Client: One histidine on a helix of my target has three aromatic side chains of my nanobody gathered around it. The target is a HIRAN domain-containing protein from Pelagibacterium luteolum.

Target: MAFAAGGAAPAFASTVRSARSWEMATYVCNTDNCALPPVAGANLTLSPDPSRAYDTQSVLLEHNGQKLGYLPRHIGHLVSGMLSLGIPIEAQVRRVRTAPRLKIDIALKASA

Starting nanobody: EVQLVESGGGLVQAGGSLRLSCVASGISSLSDFMAWYRQPPGNERDWVATIFGRRIFYADSVKGRFTVSRDNAKNTLYLQMNSLEPEDTATYYCWDVIAEIWGQGTLVTVSS

Co-folded model of the target and the binder:
Amino acid sequence: MAFAAGGAAPAFASTVRSARSWEMATYVCNTDNCALPPVAGANLTLSPDPSRAYDTQSVLLEHNGQKLGYLPRHIGHLVSGMLSLGIPIEAQVRRVRTAPRLKIDIALKASA
Amino acid sequence: EVQLVESGGGLVQAGGSLRLSCVASGISSLSDFMAWYRQPPGNERDWVATIFGRRIFYADSVKGRFTVSRDNAKNTLYLQMNSLEPEDTATYYCWDVIAEIWGQGTLVTVSS
């Protein structure tokens, strides 16, 4: 009588983390030309910027048509690829500090 | 306590191949949203490749030479690197984007 191998390990099935719901804290780089800082809770527009010299995979962040800056390089490259595949990504301002210089903390979210 | 551990790095001649592994340990498995980055000596980390669900995409500099795969039963992400060039010399990191966990890195040195 053949003994069937044990079934799938339950521990593996119980810990799958889905990309269906993803959130990451990050910040806006290159804010030197931001004339009007956003407020906490503001939703931002993400736009890949392939015309940017020496970083064609950058992602521009805007609010009300105004440029705020860019995602950090390693995050921008990741997000640019996702946006090019049509994966929707939301960006929301979490905190703004204006002194000694402008710092904009944001959350990125992707959902299916 | 979750850790990612890269392995498979080493010294290889130009034109050679290496396969890197990234193993997750602890109570969780690899997420559906993983990436490979590399940090050349004296430089910032550069994006190499992403796996997001079933979608895999690569930096232009590695397309056609590098292949990402995963083995969920072994809780392992792979990076197959073929036709290696000296500019591929770097410490390679895996990143679980959902868990926001980086591995410790594995050094790849490509000699001419």

Consultant: That is target His74, met by binder Tyr37, Trp95 and Trp102. Numbering runs sequentially along each chain, not by an antibody scheme. Every structure here, and every gain, loss or tie, is a computational estimate rather than a measurement.

Client: The first trial is S29N, F52E and F57P. Binder Ser29 has no steady contact, Phe52 touches target Ala19, Met82 and Ile87, and Phe57 touches Met82 and Leu85. How would the interaction change?

Consultant: It is predicted to weaken greatly, with no reliable pose. Putting a charge and a proline against a greasy patch probably costs too much.

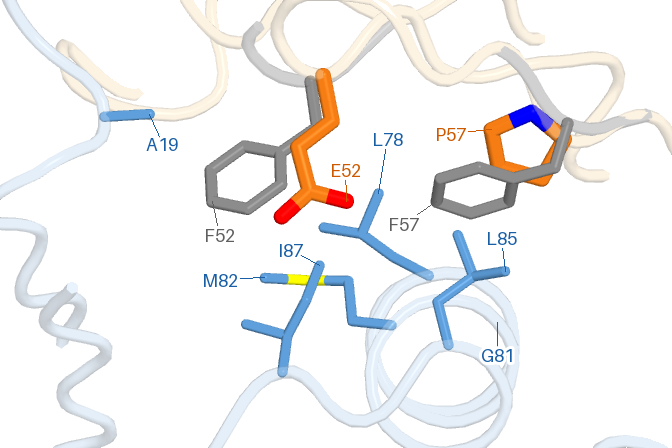
F52E and F57P overlaid on the earlier pose near target Met82, Leu85 and Ile87, with old side chains gray, new ones orange and target residues blue. In every panel, a dashed line is a polar contact in that particular model; a bond that most other predictions lack is treated as absent in the text.

Client: Do S29L, F52G and V97F impair binding? Binder Val97, in CDR3, rests on target Met24 and Leu78.

Consultant: Yes, severely in the prediction, and no convincing complex forms. Glycine removes the ring at 52, while phenylalanine may crowd 97.

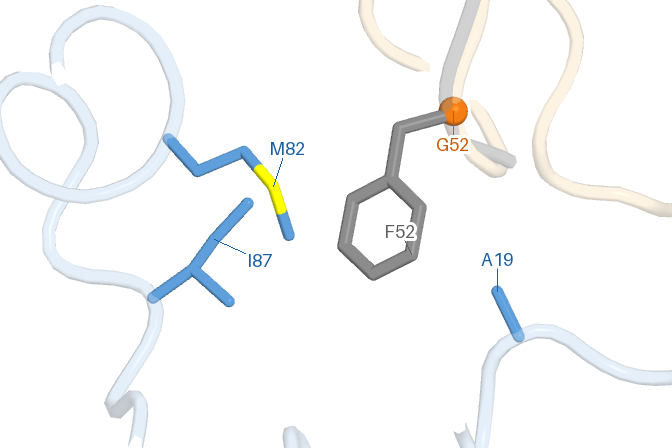
F52G overlaid on the earlier pose by target Ala19, Met82 and Ile87.

Client: Could S29H with F57E, replacing the ring on target Met82 and Leu85, boost binding?

Consultant: No, predicted binding falls. The pose shifts, binder Glu57 meets target Gly81 and Leu85, and binder Trp102 leaves His74. His29 makes no steady contact, so I suspect the charge on a nonpolar surface.

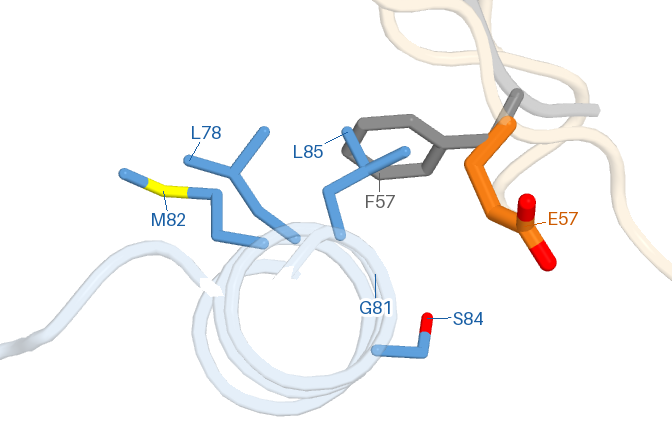
F57E beside target Gly81, Met82 and Leu85.

Client: With F52P, D96S and V97P, does the binder hold on differently? Two nonpolar contacts are replaced, while binder Asp96 has no steady partner.

Consultant: Yes, its modelled hold is far poorer, with no dependable pose. Two prolines may distort CDR2 and CDR3.

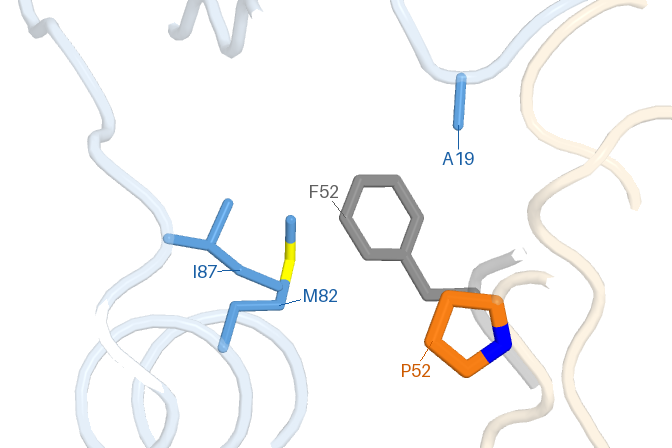
F52P overlaid on the earlier pose near target Ala19, Met82 and Ile87.

Client: Estimate the effect of T50F, R55M and D96Y. In CDR2, Thr50 touches target Leu78, and Arg55 touches Ile87.

Consultant: They likely impair binding heavily, and the placement becomes uncertain. A ring may not fit at 50, though any of the three could be responsible.

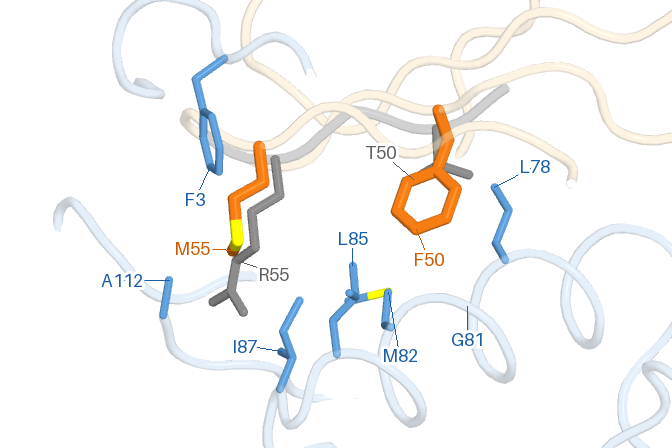
T50F and R55M near target Leu78, Leu85 and Ile87.

Client: How would F57M and I98T change things? Binder Phe57 lies on target Met82 and Leu85, and Ile98 only grazes Trp22.

Consultant: They are predicted to strengthen binding, making this the best design so far. Binder Met57 adds target Gly81, and Thr98 still grazes Trp22. The pose shifts, so binder Trp102 leaves His74 but Arg55 hydrogen-bonds to the backbone of target Leu85. That reseating may explain the gain.

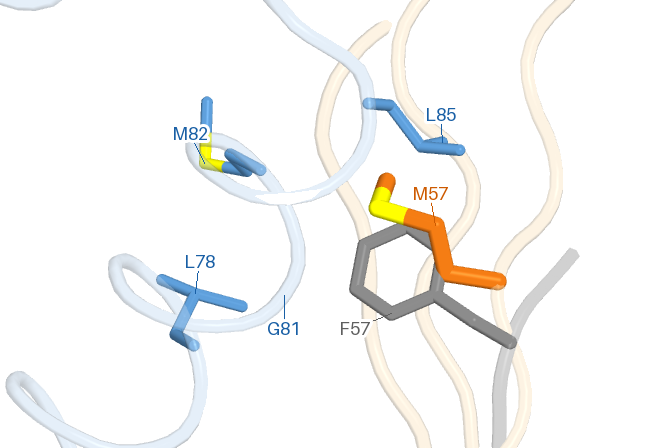
F57M against target Gly81, Met82 and Leu85.

Client: Keeping both, do F33Y and G53S impair binding? Binder Phe33, in CDR1, sits among target Trp22, Leu78 and Met82, and Gly53 has no steady contact.

Consultant: Yes, predicted binding drops sharply, leaving no trustworthy pose. A hydroxyl may suit that nonpolar cluster poorly, or the loop may need glycine.

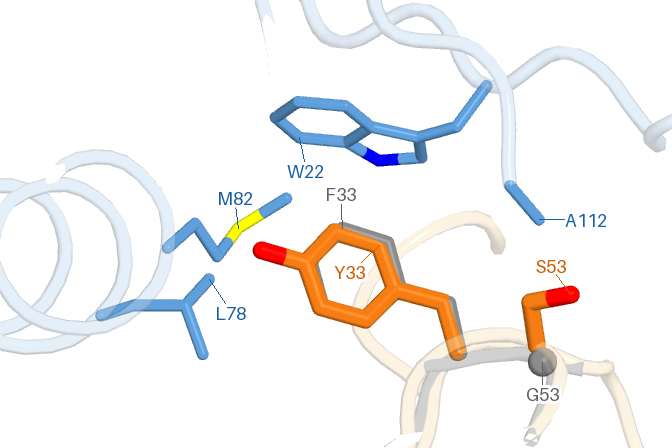
F33Y and G53S overlaid on the earlier pose near target Trp22, Leu78 and Met82.

Client: Could F52W, R55Y and M57F boost binding? Binder Phe52 now touches target Met82, Ile87, Ser111 and Ala112. Arg55 has its hydrogen bond and touches Leu85 and Ile87, and Met57 covers Gly81, Met82 and Leu85.

Consultant: Yes, the computed gain is large, and this becomes the best design so far. Binder Trp52 keeps the old contacts and adds target Arg20, Ser21, Trp22 and Ala110. Tyr55 trades the hydrogen bond for contact with Ala112, and Phe57 covers what methionine did. Binder Trp102 returns to His74, though Arg45 loses a backbone hydrogen bond to target Arg73. The broad indole, bridging helix and strands, is the likeliest contributor, but it is not isolated.

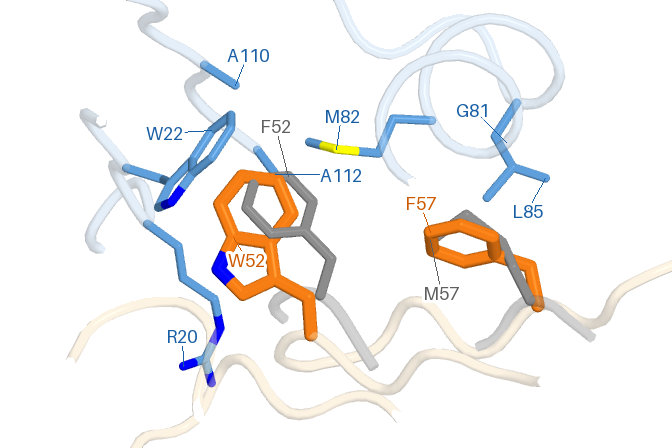
F52W and M57F among target Arg20, Trp22, Met82, Leu85 and Ala112.

Client: From that design, do F33I and Y55F alter the hold? Binder Phe33 touches target Trp22, Leu78 and Met82, and Tyr55 touches Leu85, Ile87 and Ala112.

Consultant: Yes, the predicted hold loosens. Binder Ile33 reaches only Trp22, and Phe55 loses Leu85, although binder Trp47 gains a backbone hydrogen bond to target His77. Isoleucine seems too short to span the cluster.

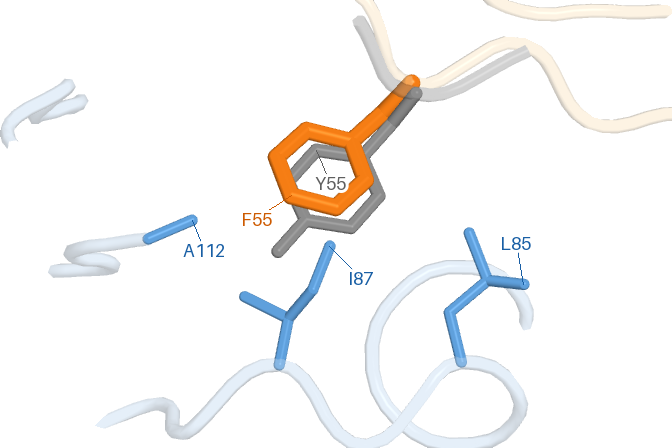
Y55F near target Leu85, Ile87 and Ala112.

Client: What is your estimate for T50V and E100D? Binder Thr50 touches target Leu78, and Glu100, in CDR3, touches Met24.

Consultant: They likely impair binding. Both contacts persist and others even appear, so the contacts don't explain the loss.

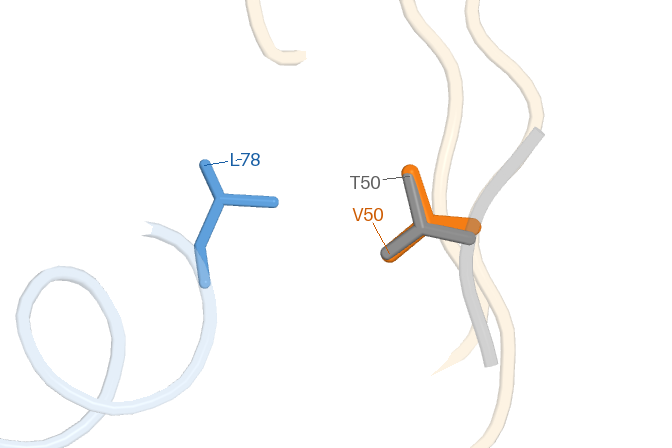
T50V beside target Leu78.

Client: How would D32G and F33M change the interaction? Binder Asp32 forms a salt bridge with target Arg20, next to Phe33 in its nonpolar cluster.

Consultant: They are expected to weaken it. Binder Met33 keeps all three partners, but Gly32 loses the salt bridge. That loss, or a flexible chain replacing a flat ring, could account for it.

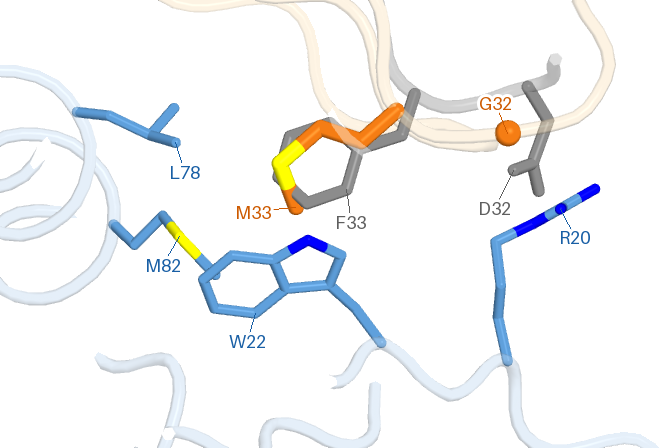
F33M and D32G near target Arg20, Trp22, Leu78 and Met82.

Client: Do Y55F and T98I impair binding? Binder Tyr55 lies on target Leu85, Ile87 and Ala112, and Thr98 skims Trp22.

Consultant: No, predicted binding stays about level, and the best design so far stands. Both positions keep their contacts, suggesting that neither hydroxyl matters much.

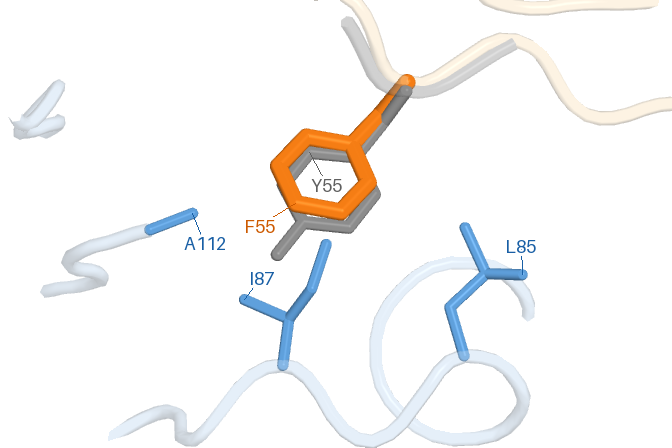
Y55F against target Leu85, Ile87 and Ala112.

Client: Could D32E, W52A and G53R boost binding? Binder Asp32 pairs with target Arg20, Trp52 bridges helix and strands, and Gly53 brushes Arg20.

Consultant: No, binding likely falls steeply, and no credible pose emerges. Alanine gives up the indole's broad surface, and the new arginine may repel target Arg20.

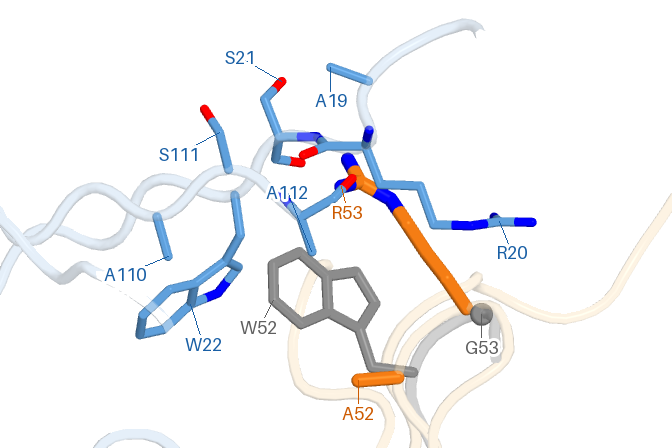
W52A and G53R overlaid on the earlier pose by target Arg20, Trp22 and Ala112.

Client: Do D32E, F57E and W95F change the hold? Besides the salt bridge at 32, these involve binder Phe57 on target Gly81, Met82 and Leu85, and Trp95 on Met24 and His74.

Consultant: Yes, the modelled hold is much weaker. The salt bridge survives, but binder Glu57 keeps only Leu85, Phe95 scarcely reaches His74, and Thr50 leaves target Leu78. Thinner packing along the helix is the probable cause.

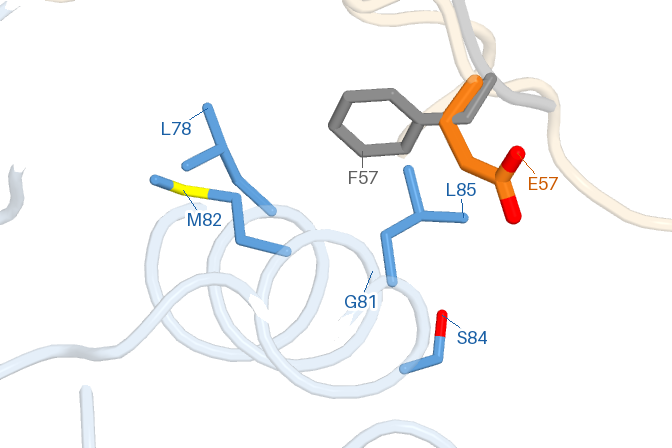
F57E near target Gly81, Met82 and Leu85.

Client: Estimate the effect of F33W and T98V, where binder Phe33 fills its cluster and Thr98 skims target Trp22.

Consultant: They likely impair binding greatly. Binder Trp33 keeps the same partners and Val98 settles against Trp22, but Trp52 loses target Arg20 and Glu100 loses Met24. Extra bulk may displace the neighbors.

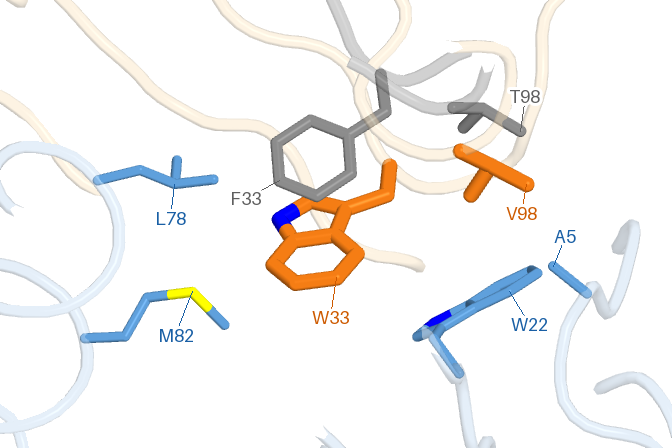
F33W and T98V by target Trp22, Leu78 and Met82.

Client: How would T50V, Y55F and E100Y change things? The old residues touch target Leu78, the patch around Ile87, and Met24, respectively.

Consultant: Predicted binding weakens markedly. Binder Val50 keeps Leu78 and Tyr100 adds a hydrogen bond to target His74, but Phe55 retains only Ala112 and Trp47 leaves His77. The new bond may come at the expense of packing elsewhere.

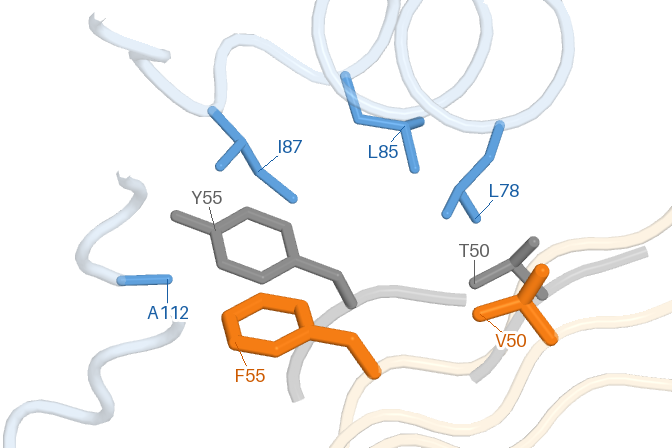
Y55F and T50V near target Leu78, Leu85, Ile87 and Ala112.

Client: Do D32E, Y55F and F57S impair binding? They replace the partner of target Arg20 and both rings on Leu85.

Consultant: No, computed binding is essentially intact, though nothing is carried forward. Binder Glu32 keeps the salt bridge and also lies along Arg20, Phe55 touches Ile87 and Ala112, and Ser57 touches only Leu85. Binder Trp47 picks up target Gly81, perhaps compensating. Position 57 apparently can do without a ring.

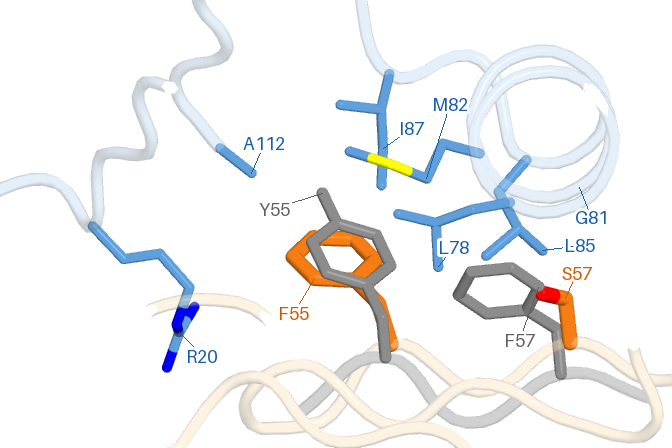
Y55F and F57S near target Gly81, Met82, Leu85 and Ile87.

Client: Could F33Y and W95L boost binding? Binder Phe33 touches target Trp22, Leu78 and Met82, and Trp95 touches Met24 and His74.

Consultant: No, a large drop is predicted. Binder Tyr33 hydrogen-bonds to Trp22 but loses Met82, and Leu95 keeps only His74. The pose shifts, breaking the Arg20 salt bridge and moving binder Tyr37's hydrogen bond from target His74 to His77. The new polar contacts seem a poor trade for the original fit.

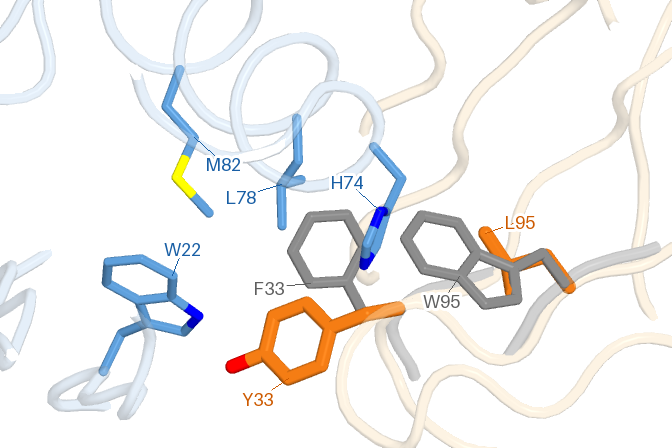
F33Y and W95L near target Trp22, His74, Leu78 and Met82, with the old binder overlaid on the new pose.

Client: Do W52E, G53Y and F57W change the hold? Binder Trp52 spreads from target Trp22 to Ala112, Gly53 brushes Arg20, and Phe57 lies on the helix.

Consultant: Yes, the predicted hold is far worse, with no settled pose. Glutamate probably cannot replace the indole's packing, and the larger neighbors may clash.

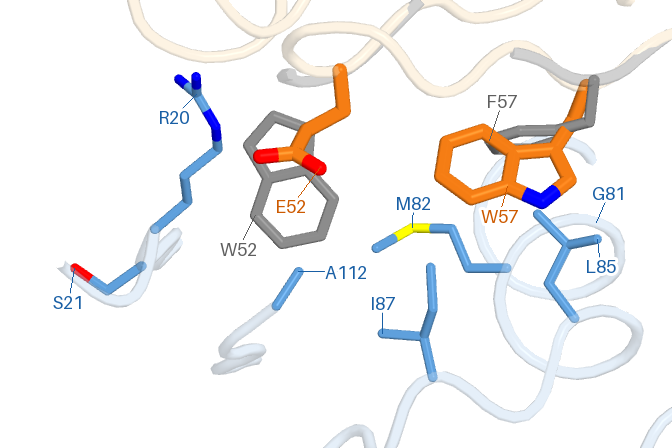
W52E and F57W overlaid on the earlier pose near target Arg20, Met82, Leu85 and Ile87.

Client: Which design is best overall?

Consultant: The one carrying F52W, R55Y and I98T, with Phe57 restored. Its interface is confidently modelled, and it is predicted to bind far better than the start.

Final nanobody: EVQLVESGGGLVQAGGSLRLSCVASGISSLSDFMAWYRQPPGNERDWVATIWGRYIFYADSVKGRFTVSRDNAKNTLYLQMNSLEPEDTATYYCWDVTAEIWGQGTLVTVSS

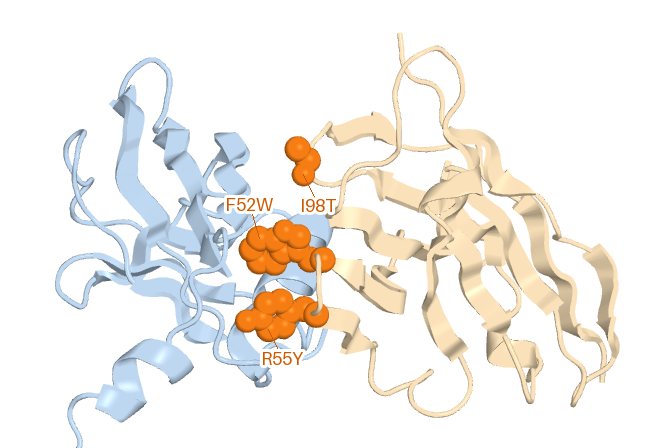
The final complex, with the target pale blue, the binder pale orange and side chains that differ from the start as orange spheres.

Client: What does this target want from a binder?

Consultant: The predictions favor aromatic cover for its nonpolar surface. That means binder Trp52 between target Trp22, Met82 and Ala112, Phe33 against Trp22, Leu78 and Met82, and tyrosine or phenylalanine at 55 over Ile87. Binder Tyr37, Trp95 and Trp102 surround target His74. Acidic side chains at binder 32, 44 and 46 pair with target Arg20 and Arg73. Positions 57 and 98 look more forgiving.

Replacements always came in groups, so individual blame is uncertain. Still, the predictions favor keeping binder Thr50, Gly53, Val97 and Glu100. They argue against shrinking 52 or 95, replacing Phe33, and putting glutamate or proline at 52 or 57.